A tryptophan on a β-strand stands out in this site on the YadA C-terminal domain-containing protein from Proteus, a largely hydrophobic sheet surface where aromatic rings sit among small and aliphatic side chains. The binder is a helical minibinder of 93 residues.

The target sequence is: MNDRIDENAKKANAGIASVAAMTNIPYVNYQKFSVGAGLGNYRNGNAIAVGMQYKLNENTHVRASTSWNSSDSAVFGGGIAIGW

The starting design is: DDEHEERVAFKVIEPLVATHNFLREQAANEHARESVAIEIMRRFLEMGRAASRGDDDKAIEKAEEYLAEVEKYDSDSARELAARIRNFIAVVQ

This is the structural model for those sequences.
Amino acid sequence: MNDRIDENAKKANAGIASVAAMTNIPYVNYQKFSVGAGLGNYRNGNAIAVGMQYKLNENTHVRASTSWNSSDSAVFGGGIAIGW
Amino acid sequence: DDEHEERVAFKVIEPLVATHNFLREQAANEHARESVAIEIMRRFLEMGRAASRGDDDKAIEKAEEYLAEVEKYDSDSARELAARIRNFIAVVQ
């Protein structure tokens, strides 16, 4: 099997695992902010993530997280929720 | 009291970003090690958990342990992360 194709597949699988880990961090909403951790797996990719969610006001939350995966890379993400 | 808690909560974002930048720099290192990444992420989580519970004494304790771990590294991202942790400690105090 082509080593370059296999290496790219491992990197992609690990990246997907990182996103899975980051999207599954359970945050509690009864406090001003919370921190949490998540796990992800996709095929031969594995990842862990940590992050935080902060309540800016009653209707606005922000979150940010980082992940380390089995291809020895780091992923960062963030988001905002706005209610009305 | 609510103002203090809000300042503490807001000041966790900076260490998180610096934690990621440290991890990104570690990933570029040809001797990147999963054990280092896990340890750094665990330290962030412990500091953040104590801060989110409003336990200022514990948050400072965990921040100092995180700082000590980060200070083992001689890199730009480690120095920046250490600076963010020190700023966090100053705000909590």

Every structure and binding outcome here comes from prediction, and none has been measured.

Binder helix 1 runs from the target's Phe33 and Tyr54, across Met52 and Thr66, to that tryptophan, Trp68. Helix 2 returns over the target's Ile48, Val50 and Val35. Each candidate is made from and compared with the reference, the best design so far, and its replacements carry forward only if it becomes the new reference.

A37P weakens the modelled interaction. Binder Ala37, in helix 2, rests against target Trp68, and proline keeps that contact, but binder Gln26 loses its own contact with the ring. Proline lacks a backbone NH and may distort the helix enough to disturb the packing around the tryptophan.

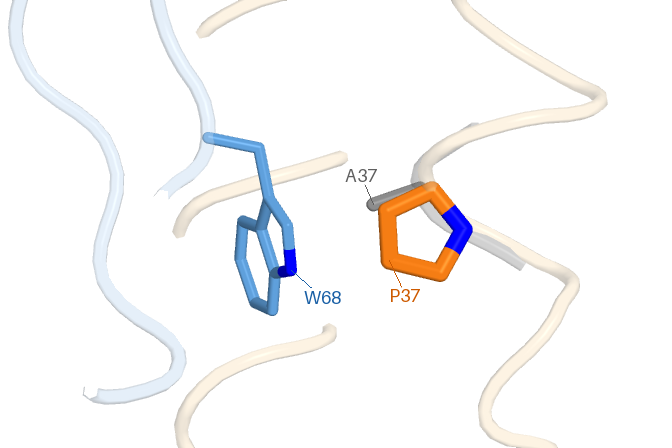
A37P beside target Trp68, with the old side chain in gray, the new one in orange and the target residue in blue. Dashes in these pictures mark polar contacts in a single prediction; the description keeps to bonds found in a majority of the models.

With H20F, predicted binding is greatly reduced. His20 in binder helix 1 hydrogen-bonds to target Thr66 and lies against it, Ala74, Val75 and Phe76. The candidate cannot be placed reliably on the target. Phenylalanine offers a ring but no donor or acceptor, which suggests that the polar bond, or histidine's smaller size, matters even in these greasy surroundings.

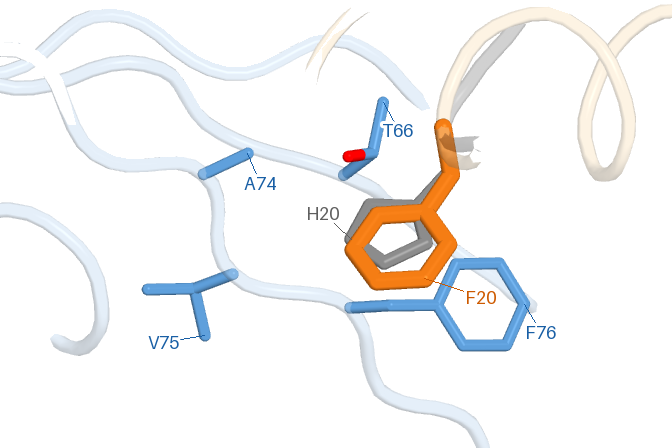
H20F with target Thr66, Ala74, Val75 and Phe76.

E6K leaves predicted binding essentially unchanged, and it is not kept. Binder Glu6, early in helix 1, only grazes target Tyr54, and lysine does the same. A side chain at the rim can probably turn either charge toward solvent.

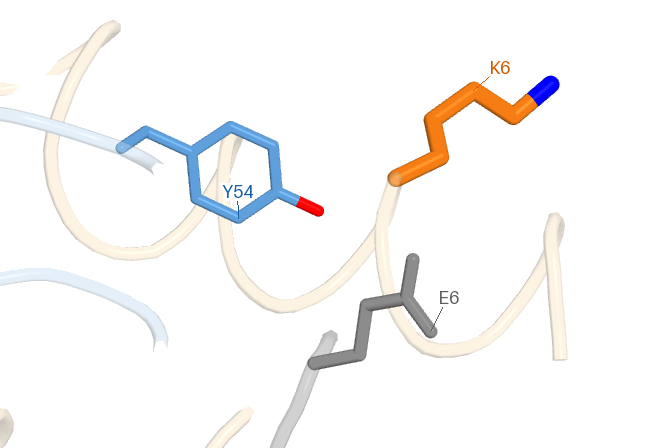
E6K near target Tyr54, with the old binder laid onto the new pose.

The F44M candidate is expected to be a much weaker binder. Phe44 in binder helix 2 covers target Val50, and with methionine no dependable binding arrangement emerges. Both residues are hydrophobic, so the likely loss is the ring's broad, rigid shape, which may support the binder's fold as well as the interface.

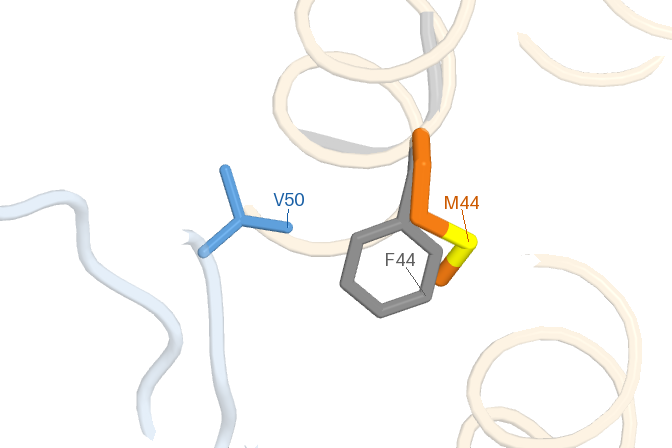
F44M and target Val50, with the candidate laid onto the earlier design's pose.

E34Q strengthens the modelled interaction, and this candidate becomes the reference. At the start of binder helix 2, glutamate and glutamine alike just brush target Trp68 and Asp72, so the contacts do not explain the gain. One plausible reading is that the neutral amide removes repulsion from Asp72 while preserving the side chain's shape.

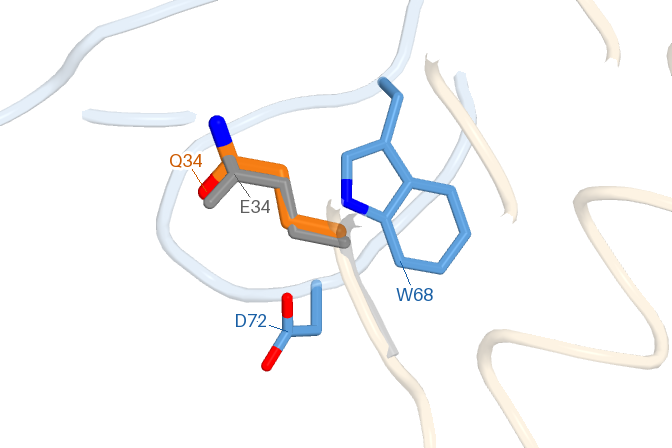
E34Q beside target Trp68 and Asp72.

Predicted binding falls sharply with R24V/M41W. In the reference, binder Arg24 in helix 1 skims target Ala74, while Met41 in helix 2 sits on target Ile48, Ala49 and Val50. The candidate has no trustworthy pose. A rigid indole may be too bulky where methionine fits, and valine is a poorer helix former than arginine, but the two effects cannot be separated.

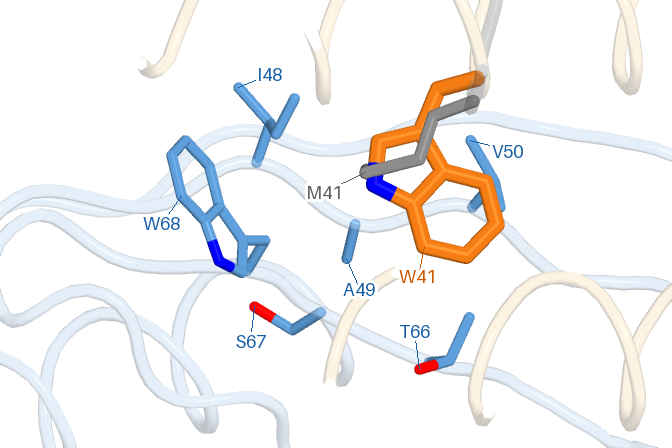
M41W among target Ile48, Ala49, Val50, Thr66, Ser67 and Trp68.

R33E makes the modelled interaction much weaker. Binder Arg33, in the loop between the helices, makes only glancing contact with target Trp68, as does glutamate, so direct contacts leave the drop unexplained. Added negative charge toward the Asp72 end of the target may be unfavorable, which would agree with E34Q, or the loop itself may be unsettled.

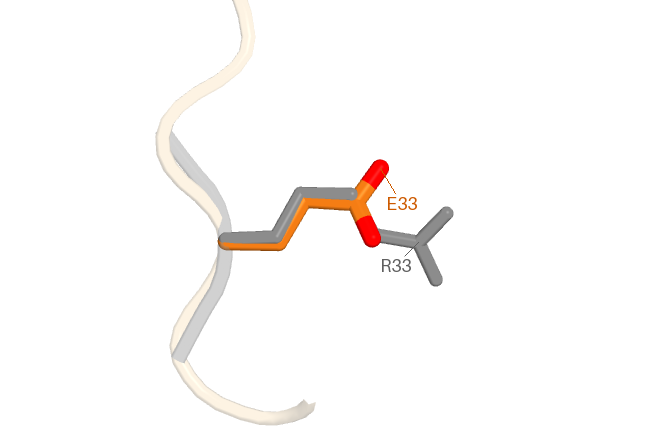
R33E, with no target residue close enough to be drawn.

For A9T/R24N, predicted binding is reduced. Both positions lie in binder helix 1. Thr9 nestles against target Phe33 and Tyr54 as alanine does, and Asn24 stays as marginal to target Ala74 as arginine. With the contacts unchanged the cause is unclear, although both new residues favor a helix less than those they replace.

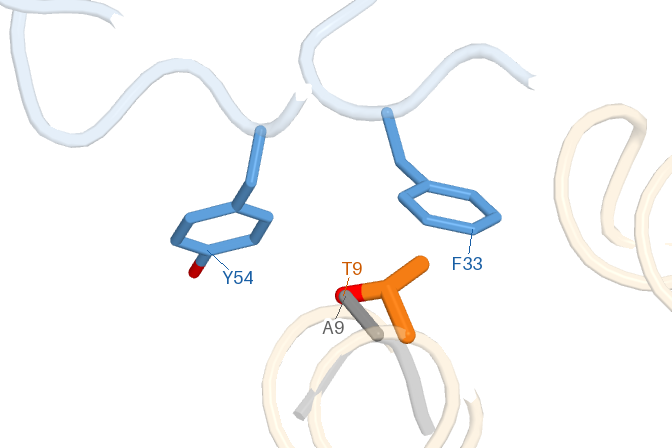
A9T against target Phe33 and Tyr54.

A32S/I38M is expected to give a weaker binder. Ala32 in the binder's loop presses on target Trp68, whereas serine only grazes it and Asp72. In helix 2, Ile38 hardly reaches target Ile48, while methionine settles against both Ile48 and Trp68. The loosened loop may outweigh that added packing, or methionine may crowd the ring; either replacement could be responsible.

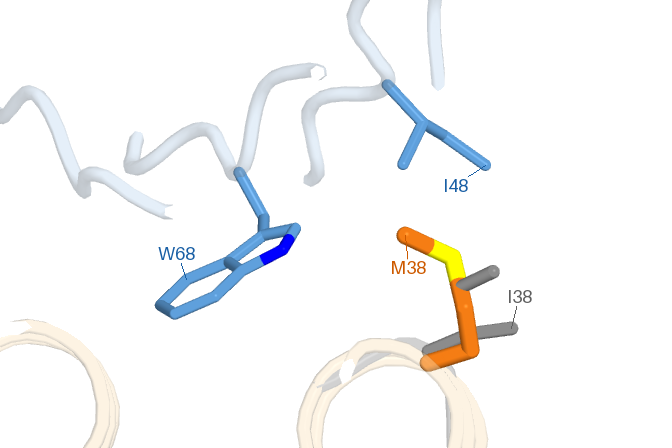
I38M with target Ile48 and Trp68.

The modelled interaction gets far weaker with L16I/L45D. Binder Leu16 in helix 1 lies on target Met52 and Ala64, and Leu45 in helix 2 lies on target Val35 and Gly36. After the replacements, the binder's position is uncertain. Burying aspartate on a nonpolar patch should be costly, and β-branched isoleucine may fit poorly too, so neither can take the blame alone.

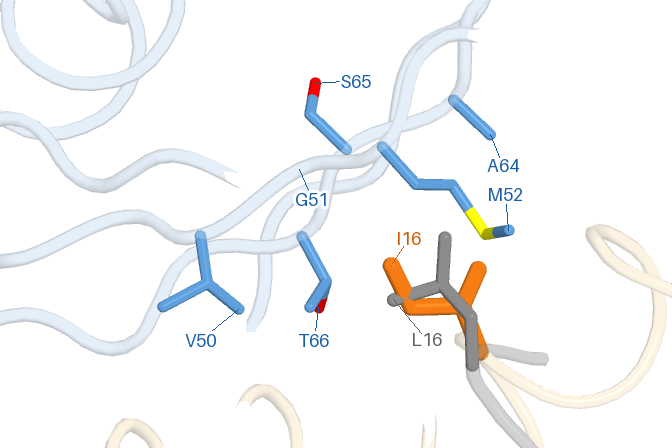
L16I among target Val50, Gly51, Met52, Ala64, Ser65 and Thr66.

E30P/Q34E reduces predicted binding. Binder loop position 30 has no persistent target contact as either glutamate or proline, and position 34 remains at the fringe of target Trp68 and Asp72. Restoring Glu34 undoes the earlier favorable replacement, which could be enough to account for the loss; what proline contributes is unresolved.

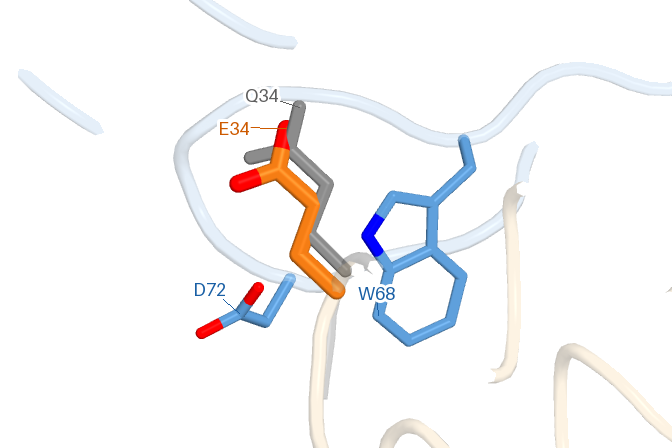
Q34E beside target Trp68 and Asp72.

With L16K, the candidate is expected to bind much more weakly. Binder Leu16 meets target Met52 and Ala64 in the middle of the interface, and the lysine version finds no convincing placement. Its amine would probably have to shed water in a hydrophobic space with no acidic partner to compensate.

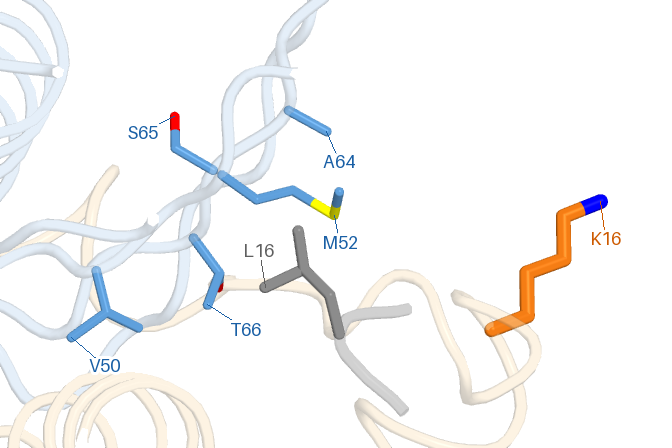
L16K with target Val50, Met52, Ala64, Ser65 and Thr66, the candidate laid onto the earlier design's pose.

V17K gives a weaker modelled interaction. Binder Val17 in helix 1 leans on target Phe76, and lysine maintains the contact, presumably through its methylene chain. Farther along the interface, binder Glu6 stops packing against target Lys32. A long, charged side chain may suit the ring less well than compact valine and shift the helix a little.

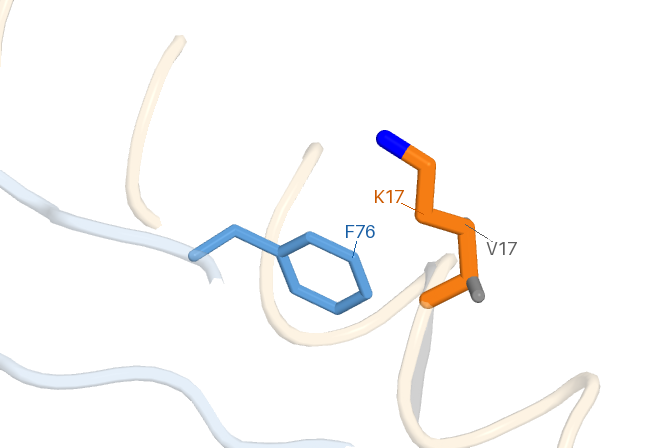
V17K against target Phe76.

Predicted binding is severely reduced by L16E. In place of binder Leu16's fit against target Met52 and Ala64, there is no well-defined complex. Since lysine has a similar effect, the trouble is probably the burial of a charge of either sign, together with the loss of leucine's hydrophobic surface.

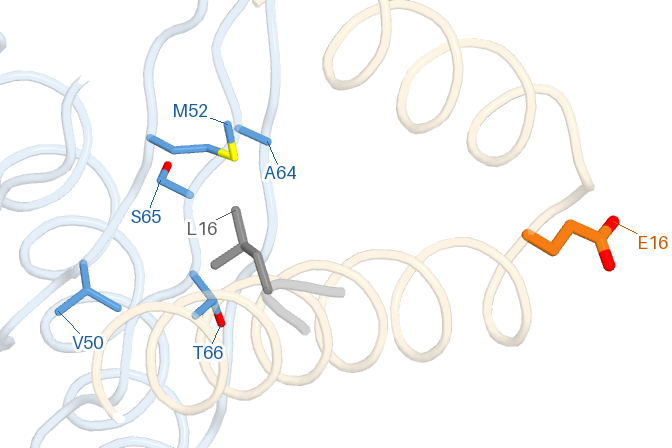
L16E with target Val50, Met52, Ala64, Ser65 and Thr66, the candidate laid onto the earlier design's pose.

L23Q weakens the modelled interaction greatly. Leu23 in binder helix 1 lies against target Trp68, and glutamine still does, while binder Glu6 loses its packing with target Lys32. The surviving contact says little about its quality: a polar amide is probably a much poorer cover for the indole than leucine's branched hydrocarbon.

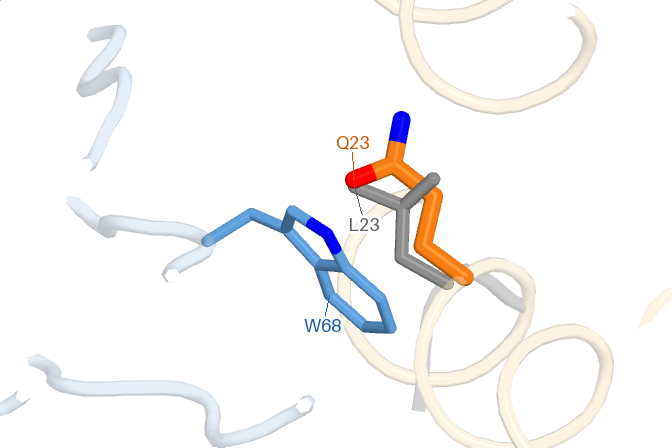
L23Q at target Trp68, with the old binder laid onto the new pose.

A far weaker binder is predicted for F10V/A27Y. In binder helix 1, Phe10 only brushes target Tyr54, while Ala27 tucks against target Trp68 and Ser73. The candidate's placement is unreliable. Tyrosine may be too large for the space alanine occupies, although trading Phe10 for valine could also destabilize the binder.

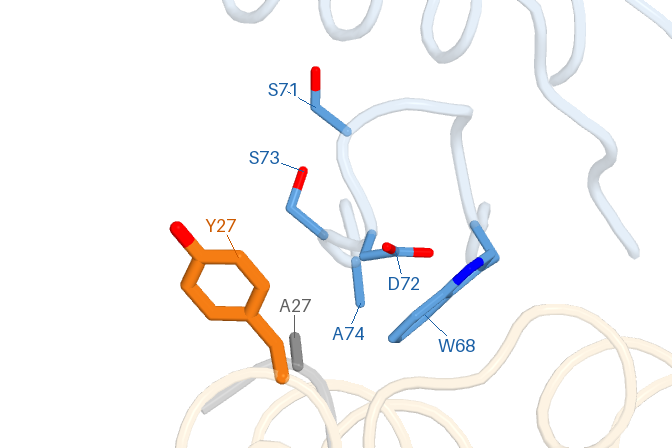
A27Y among target Trp68, Ser71, Asp72, Ser73 and Ala74.

With I13M/P15T, predicted binding is greatly improved, and the candidate becomes the reference. In binder helix 1, Ile13 contacts target Met52, whereas methionine also reaches Ala64. Position 15 makes no lasting target contact before or after. Packing shifts elsewhere too: binder Val8 gains target Phe33, binder Phe44 gains target Val35, and binder Leu16 exchanges target Met52 for Gly51. Flexible methionine may fill the surface better, and removing a proline may let the helix seat more evenly, but no candidate isolates either replacement.

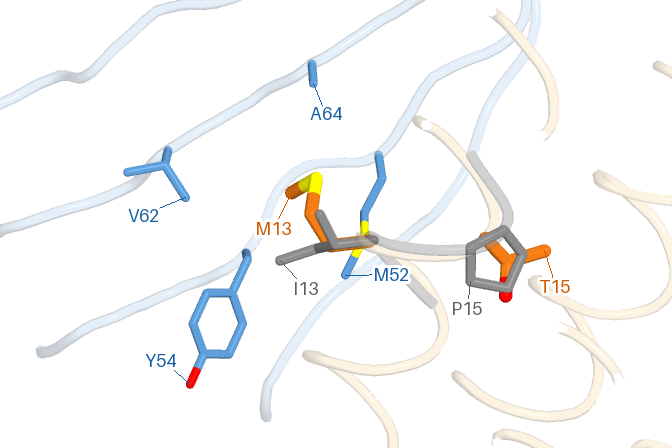
I13M/P15T with target Met52, Tyr54, Val62 and Ala64.

The best design overall therefore carries I13M/P15T/E34Q. It is expected to be a much stronger binder than the start, and its interface is confidently predicted, including a salt bridge from binder Glu6 to target Lys32.

Its sequence is: DDEHEERVAFKVMETLVATHNFLREQAANEHARQSVAIEIMRRFLEMGRAASRGDDDKAIEKAEEYLAEVEKYDSDSARELAARIRNFIAVVQ

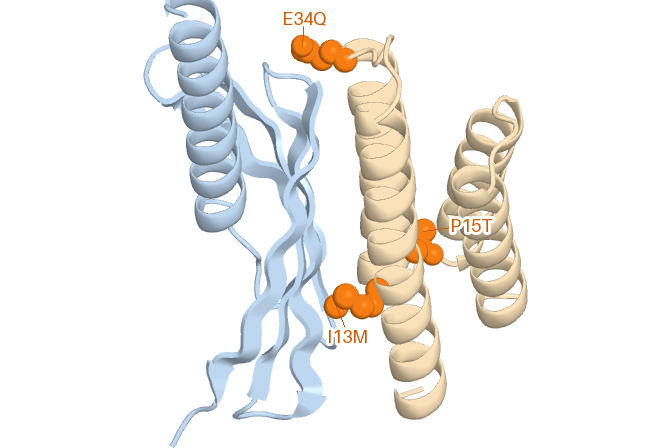
The whole final complex, with the target in pale blue, the binder in pale orange and the side chains that differ from the start as orange spheres.

For this target, the predictions favor a closely fitted hydrophobic face on two helices, with a polar anchor where binder His20 hydrogen-bonds to target Thr66. The center calls for nonpolar side chains: binder Met13 and Leu16 over target Gly51, Met52 and Ala64, and binder Met41, aromatic Phe44 and Leu45 across target Ile48, Val50 and Val35. Target Trp68 is best surrounded by the binder's hydrophobic Leu23 and small Ala27, Ala32 and Ala37. Compact binder residues also suit the other rings, with Ala9 at target Phe33 and Tyr54, and Val17 at target Phe76. The evidence is most direct for binder positions 16, 17, 20, 23, 37 and 44, since the rest of these are changed only in pairs.

At the rim, the predictions favor Arg33 and neutral Gln34 over acidic residues toward the target's Asp72, while binder position 6 tolerates either charge. They argue against charge at position 16, lysine at 17, phenylalanine at 20, a polar amide at 23 and giving up the ring at 44. More tentatively, they disfavor large aromatics at 27 and 41, an acid at 45, and proline within either contacting helix.